Shaping a minibinder against a Clostridium STAS domain

We start with a minibinder of 66 residues and three helices, its second helix lying across a helical face of the target, a STAS domain-containing protein from Clostridium. Structures and outcomes alike are computed, so they describe predicted interface quality, with no experiment behind them.

The target sequence is: MSNKFNFKAESSSKTLFINVRGSFTEEDGKAYIAEYINQVKAIDAKSYKLFLDCTELNVTSQDLSAMLQGCFEMYKNDGFINVQAKIINNAVLKMQLNRLAKNVGLANFEVVS

The starting binder is: EEEEEEEEDEEEEEELYARLAGMSKAELRRYYRAFMRAIAFLARNGGAPMSRSSRRMLRFLRERLQ

A model of the two together, with the target as the first chain:
């Protein structure tokens, strides 16, 4: 069990909650993708909202940007009703996340605080 | 010595491989695509060279998906 992330699929609210924290290494990203695929296969993603709590995530590495692109593409392809990313108030990060979502075509994406 | 602590990383990696071995080919293809997108992004943006463990993972995935 990684201390960098955890998943909770909540059927009562039809929301997949993902908490990500700390500094992700390459190994953390590999484990995250494997757990994501495992969690999503157990739900009907097209009837679910995706909520990402990124408030404790350290966003200073280039490796994180690459991982985020791959993750956003997966979120788009799975067709969640919407995708929300909670961050600490950070205008630069918000612009970066919105740009990434646009670049991969994730249309129902919103940054919240 | 602290070099022996690499066994913890190997045990965690071994657990990851066991999880991947339990996936269907369709699930492994999803994993492979996500893995390759991250590598392609890093290559375009001057990221660090692929680690030895990531090269090993790539070889594992390719063999399974032939």
């Amino acid at each position: 069990m990684s201390n960098k992330f955890n998943f909770k699929a909540e059927s009562s609210s039809k929301t997949l909650f993902i908490n990500v924290r700390g500094s992700f290494t390459e190994e953390d990203g590999k484990a995250y993708i494997a757990e994501y695929i495992n969690q999503v296969k157990a739900i009907d993603a097209k009837s679910y909202k995706l909520f990402l709590d990124c408030t404790e995530l350290n966003v200073t590495s280039q490796d994180l940007s690459a991982m985020l692109q791959g993750c956003f593409e997966m979120y788009k392809n799975d067709g969640f009703i919407n995708v929300q990313a909670k961050i600490i108030n950070n205008a630069v990060l918000k612009m970066q996340l919105n740009r990434l979502a646009k670049n991969v075509g994730l249309a129902n994406f919103e940054v919240v605080s | 010595e602290e070099e022996e602590e690499e066994e913890e990383d190997e045990e965690e990696e071994e657990e990851l491989y066991a999880r991947l071995a339990g996936m269907s080919k369709a699930e492994l293809r999803r994993y492979y695509r996500a893995f390759m997108r991250a590598i392609a992004f890093l290559a375009r943006n001057g990221g660090a060279p692929m680690s030895r463990s990531s090269r090993r993972m790539l070889r594992f995935l390719r063999e399974r998906l032939q």

The binder's Tyr31, Ala34 and Ala38 cover a nonpolar stretch of the target that includes Ile33, Ile37, Ala66 and Met74. Salt bridges surround it, and the binder's Ser51, Ser53 and Ser54 hydrogen-bond to the target's Glu26, Glu27 and Lys30. We compare each variant with the parent, the best design so far.

We first put proline in place of Ala34, methionine in place of Ala38 and glutamine in place of Ser51. The alanines, in helix 2, touch the target's Ile33, Met74 and Ala66, while the loop serine bonds to its Glu26. This variant is far inferior by the score, with no reliable pose. Proline tends to break helices and is a natural suspect, though the mutations cannot be separated.

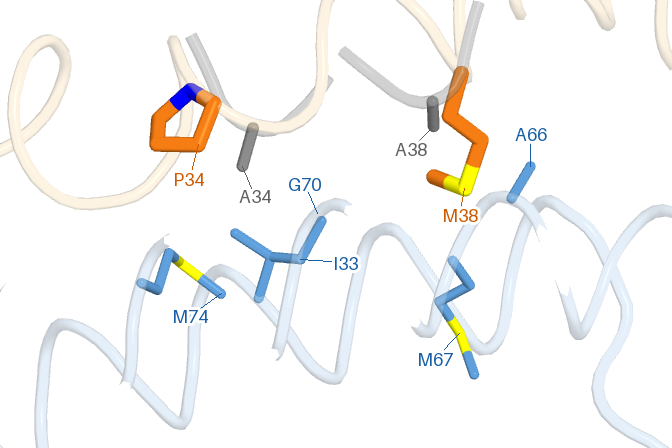
Proline at binder position 34 and methionine at 38, laid onto the parent's pose near target Ile33, Ala66 and Met74, with old side chains gray, new ones orange and target residues blue. Only one of the repeated predictions is pictured each time, with dashes for its possible hydrogen bonds; the text counts only contacts that most of the models share.

Next comes phenylalanine in place of Met23, a loop residue resting on the target's Ala34 and Ile37. By the score it is superior, and it becomes the parent. The ring keeps the same partners; a rigid, flat side chain probably covers this nonpolar patch better than flexible methionine.

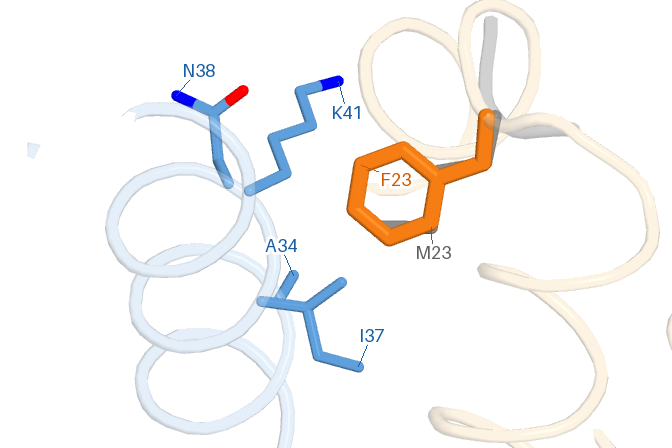
Phenylalanine in place of binder Met23, beside target Ala34 and Ile37.

Now take glutamine in place of the binder's Glu27, which in helix 2 touches the target's Ile37 and pairs with its Lys41. The result is inferior. Glutamine still meets Ile37, but the salt bridge is gone, as is the binder's Arg30 contact with Ile37. Since the shape hardly changes, the charge seems to matter.

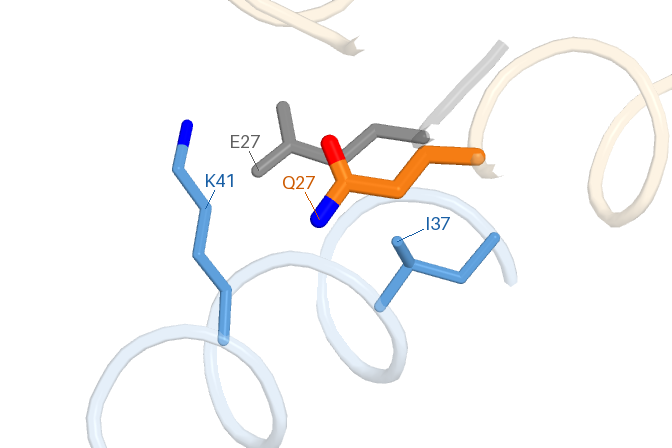
Glutamine in place of binder Glu27, near target Ile37 and Lys41.

One turn along, we try tryptophan in place of Arg30, which lies against the target's Ile37 and forms a salt bridge with Asp78. The score marks this as far inferior, and no dependable pose emerges. Tryptophan cannot supply the charge, and its bulk may fit poorly where a slender chain lay.

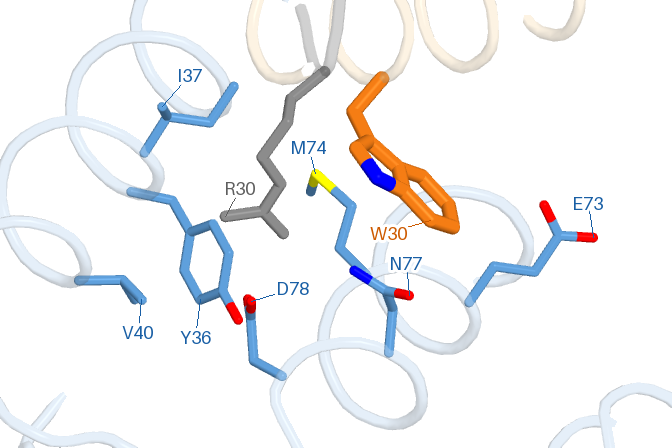
Tryptophan in place of binder Arg30, among target Ile37, Met74 and Asp78.

The next variant has lysine in place of Glu12, valine in place of Ala34 and leucine in place of Met57. Only the alanine has steady target contacts, with Ile33 and Met74; the others sit in helices 1 and 3. It proves superior, and all three mutations carry forward. Valine adds the target's Gly70 and leucine reaches its Lys30, while lysine has no steady partner and the binder's Arg19 leaves target Ala34. Extra nonpolar packing may help, but no single mutation can claim the gain.

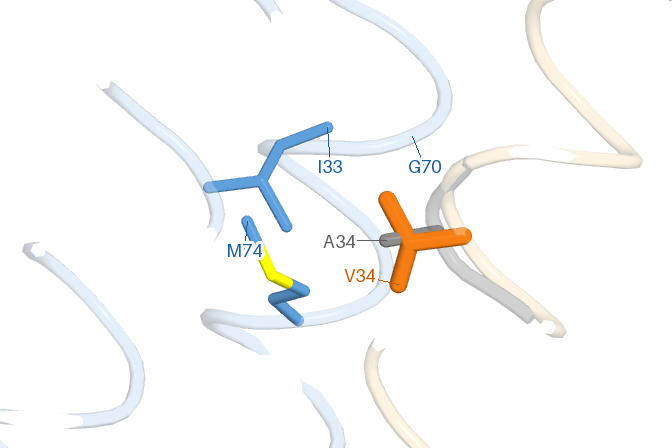
Valine in place of binder Ala34, facing target Ile33, Gly70 and Met74.

Consider histidine in place of Arg30. In this parent the arginine touches the target's Ile37, bonds to the backbone of Met74 and pairs with Asp78. Histidine is inferior by the score. It keeps only the Ile37 contact, presumably being too short and too weakly charged for the polar partners.

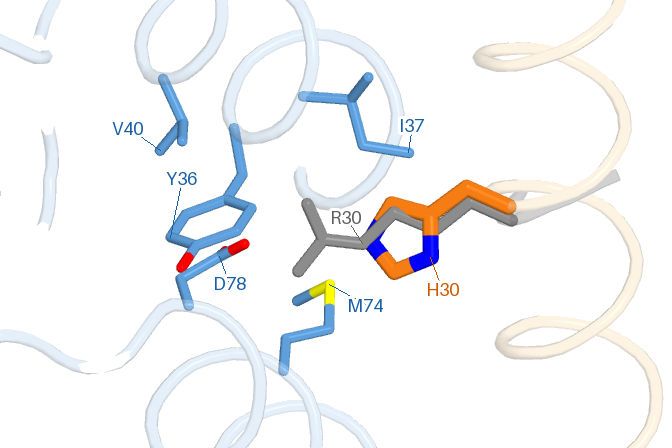
Histidine in place of binder Arg30, near target Ile37, Met74 and Asp78.

Then we have isoleucine in place of Phe23 and glutamate in place of Ala38. The ring covers the target's Ala34, Ile37 and Asn38, and the alanine just grazes its Ala66. The pair is far inferior, and the prediction settles on no trustworthy pose. Losing the ring or pushing a charge against nonpolar surface could each be responsible.

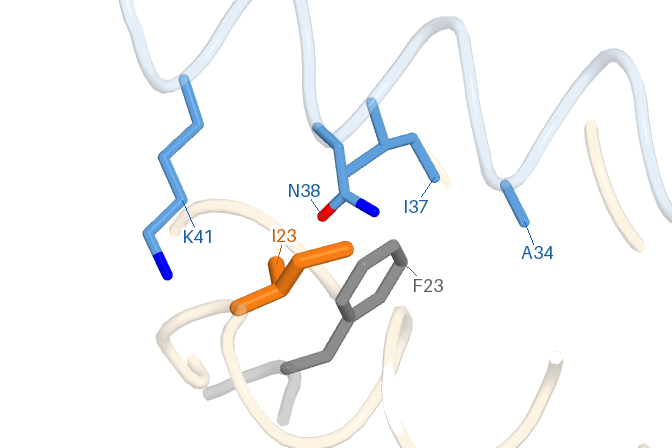
Isoleucine in place of binder Phe23, near target Ala34, Ile37 and Asn38.

What about lysine in place of Arg37, the helix 2 residue that pairs with the target's Glu73? The score is essentially unchanged, and the parent stays. Lysine makes the same salt bridge, so either positive side chain appears to serve.

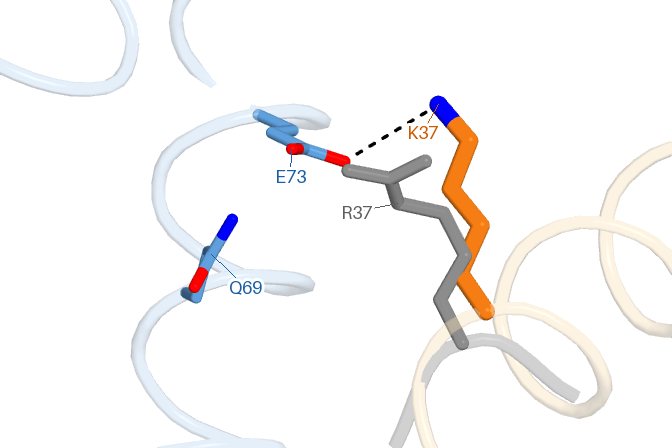
Lysine in place of binder Arg37, beside target Gln69 and Glu73.

Now we combine histidine in place of Tyr31 with methionine in place of Arg37. The tyrosine, in helix 2, covers the target's Ile33, Ala34 and Ile37 and bonds to the backbone of Lys30; the arginine pairs with Glu73. This is far inferior by the score and yields no credible pose. Shrinking a central ring and removing a salt bridge are both plausible causes.

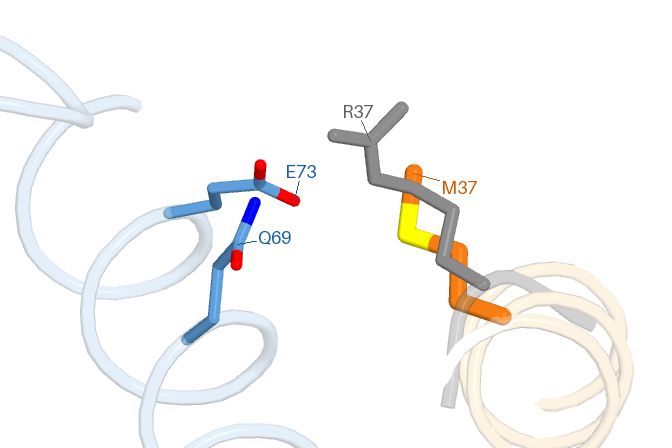
Methionine in place of binder Arg37, laid onto the parent's pose near target Gln69 and Glu73.

Another variant carries tyrosine in place of Phe23, over the target's Ala34, Ile37 and Asn38, and methionine in place of Ser53, which bonds from helix 3 to its Glu27 and Lys30. It comes out far inferior. Tyrosine keeps Ala34 and Ile37 and even bonds to the Ala34 backbone, while methionine merely leans on Glu27. The serine's lost hydrogen bonds may be the cost, though the tyrosine is not cleared.

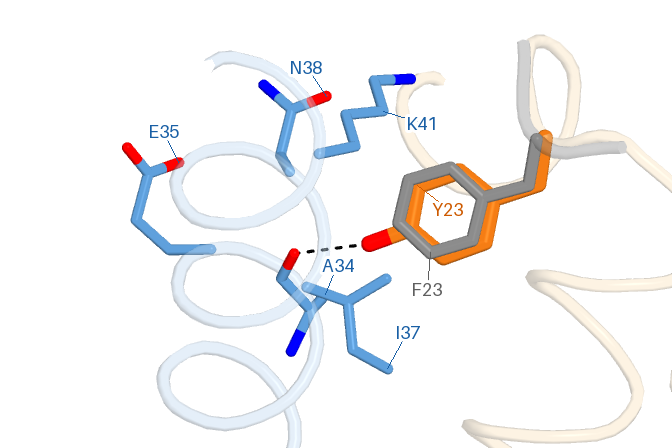
Tyrosine in place of binder Phe23, near target Ala34, Ile37 and Asn38.

Here we put alanine back in place of Val34, which touches the target's Ile33, Gly70 and Met74. By the score the two are about equal, so valine stays. Alanine reaches the same residues, suggesting that the earlier gain owed more to Lys12, Leu57 or both.

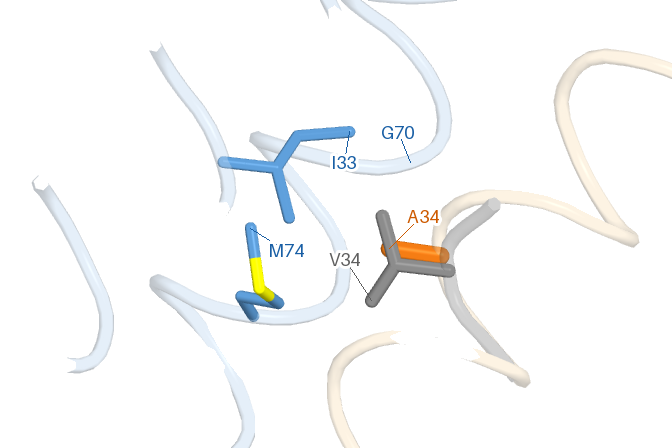
Alanine in place of binder Val34, facing target Ile33, Gly70 and Met74.

We move to isoleucine in place of Ala38, which only brushes the target's Ala66. The variant is superior and takes over as parent. Isoleucine packs against the target's Ala66, Met67 and Gly70, and the binder's Phe41 gains Gln69. Small alanine and glycine residues on the target likely leave a hollow that this branched, nonpolar side chain fills.

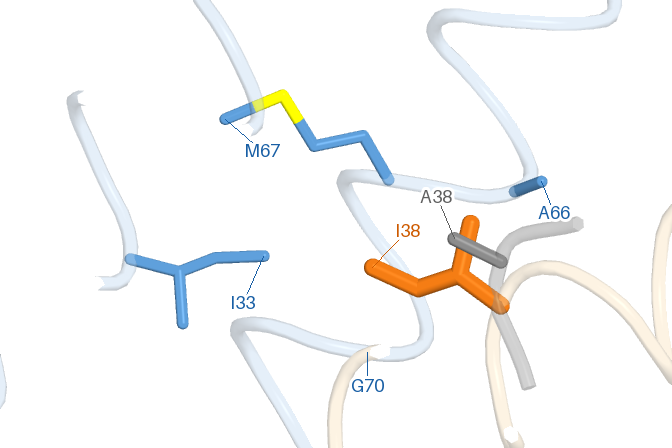
Isoleucine in place of binder Ala38, against target Ala66, Met67 and Gly70.

Next are tyrosine in place of Arg30, glutamate in place of Ser53 and phenylalanine in place of Leu57. On the target, the arginine engages Ile37 and Asp78, the serine Glu27 and Lys30, and the leucine Lys30. Together they are inferior by the score. Tyrosine packs broadly and bonds to Asn77, Asp78 and the Met74 backbone, and phenylalanine keeps Lys30, but glutamate scarcely reaches the serine's partners. The new contacts apparently fail to repay the lost salt bridge and serine bonds.

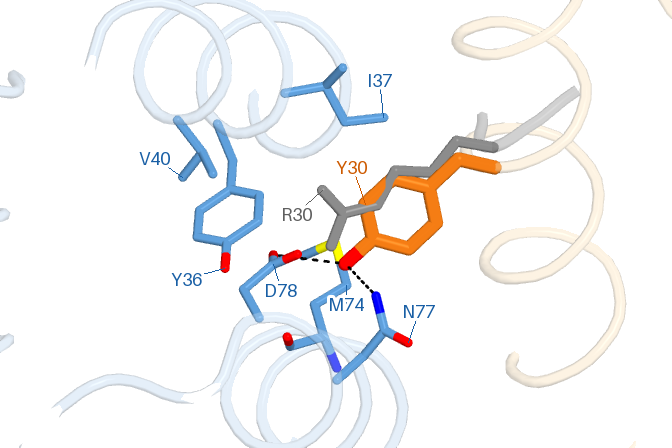
Tyrosine in place of binder Arg30, among target Ile37, Met74, Asn77 and Asp78.

We then try glutamine in place of Glu3, which has no steady contact from helix 1, and isoleucine in place of Phe41, which rests from helix 2 on the target's Ala66 and Gln69. The score finds this superior, and both mutations are kept. Isoleucine holds the same partners, glutamine has none, and the binder's Arg37 now packs against Glu73 as well as pairing with it. So small a change in contacts does not explain the gain or assign it.

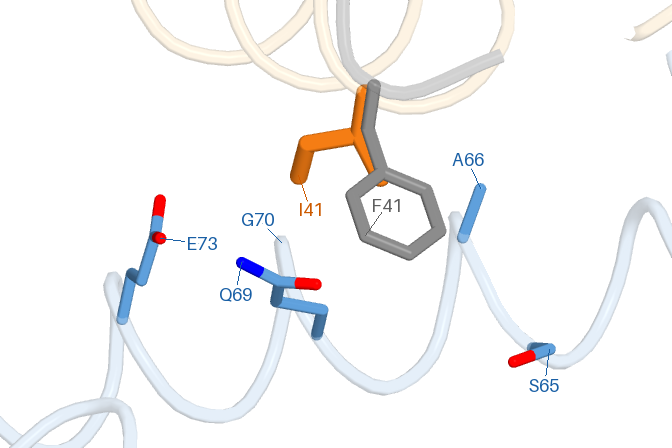
Isoleucine in place of binder Phe41, beside target Ala66 and Gln69.

Take valine in place of Phe23, on the target's Ala34 and Ile37, together with lysine in place of Arg37, against its Glu73. The outcome is far inferior, and the pose shifts. Valine retains only Ile37, lysine keeps the salt bridge without the packing, and the binder's Asp9 and Lys12 leave target Glu27. Lysine alone was tolerated in an earlier parent, so suspicion falls on losing the ring.

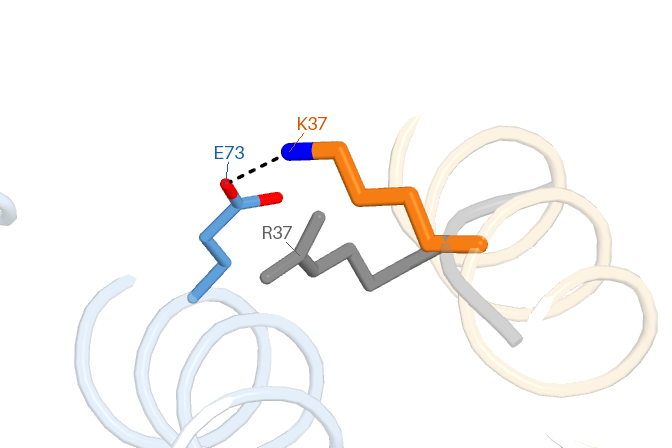
Lysine in place of binder Arg37 near target Glu73, with the old binder laid onto the new pose.

In helix 1 we put asparagine in place of Asp9, which touches the target's Glu27, and isoleucine in place of Arg19, which pairs with its Glu35. By the score this is far inferior, and the binder moves. Asparagine keeps Glu27, isoleucine only skims Ile37, Asn38 and Lys41, and the binder's Lys12 loses its contacts, including a salt bridge to target Asp28. The displaced helix may be the trouble, but we cannot say which mutation moves it.

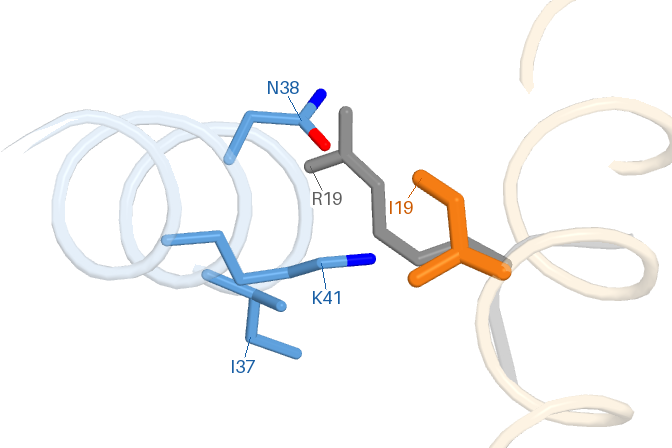
Isoleucine in place of binder Arg19 near target Ile37, Asn38 and Lys41, with the old binder laid onto the new pose.

Now come valine in place of Arg19, aspartate in place of Glu27 and glutamine in place of Asn45. The arginine pairs with the target's Glu35, the glutamate engages its Ile37 and Lys41, and the asparagine has no steady partner. The score stays about level, and the parent stands. Aspartate preserves the Lys41 salt bridge, while valine and glutamine make only glancing contacts. The Glu35 bridge thus looks dispensable here, so its loss alone hardly explains the previous result.

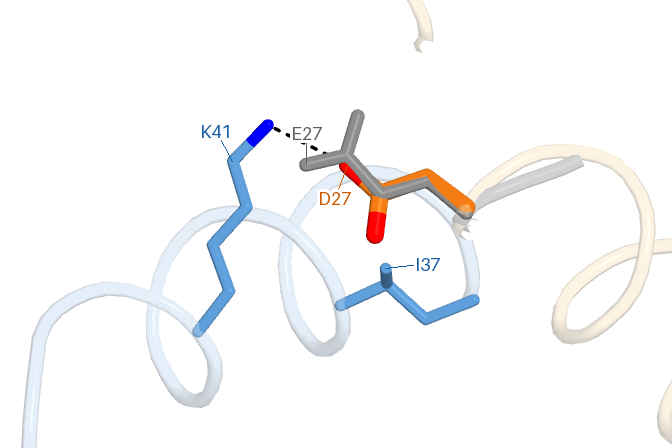
Aspartate in place of binder Glu27, near target Ile37 and Lys41.

We also try valine in place of Asp9, next to the target's Glu27. It is neither superior nor inferior to any clear degree, and is not adopted. Valine makes the same contact, so charge seems to count for little here.

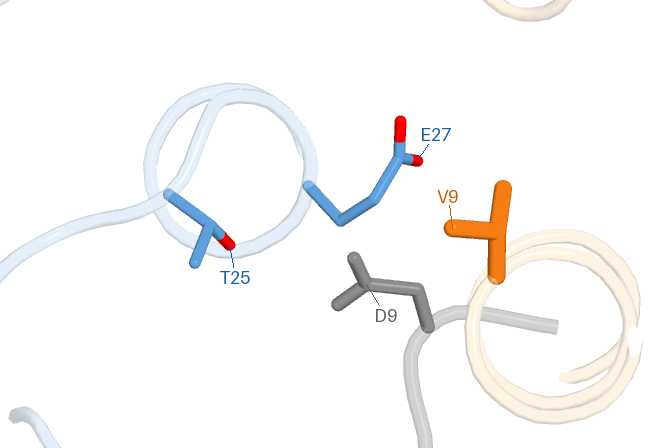
Valine in place of binder Asp9, near target Thr25 and Glu27.

The best design overall is therefore the parent carrying Gln3, Lys12, Phe23, Val34, Ile38, Ile41 and Leu57. It is far superior to the start by the score, and its interface is predicted with confidence.

Its sequence is: EEQEEEEEDEEKEEELYARLAGFSKAELRRYYRVFMRIIAILARNGGAPMSRSSRRLLRFLRERLQ

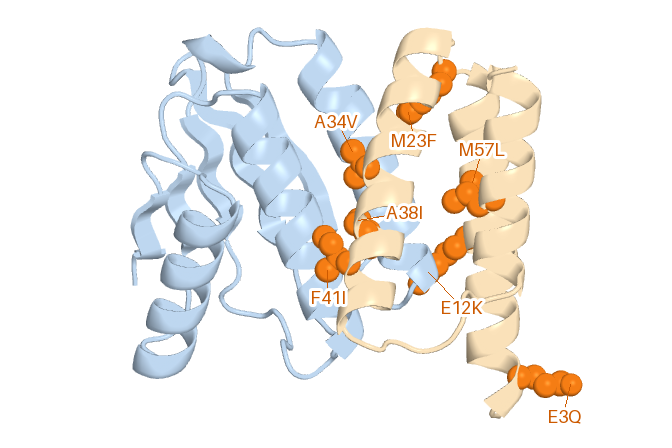
The final complex, with the target pale blue, the binder pale orange and side chains that differ from the start as orange spheres.

So what does this target want? The predictions favor a nonpolar center: phenylalanine at binder position 23 over the target's Ala34 and Ile37, and isoleucine at 38 against its Met67 and Gly70, each supported by a single mutation. Binder position 34 accepts alanine or valine. Tyr31, Ile41 and Leu57 complete this surface, though they were varied only alongside other changes.

Around that center, the predictions favor complementary charges: an acid at binder position 27 for the target's Lys41, arginine at 30 for its Asp78, and arginine or lysine at 37 for its Glu73. They also favor keeping the binder's serines that bond to target Glu26, Glu27 and Lys30. They disfavor neutralizing binder position 27 or placing a ring at 30 and, less certainly, replacing Phe23, Tyr31 or Ser53, or introducing proline at 34 or a charge at 38.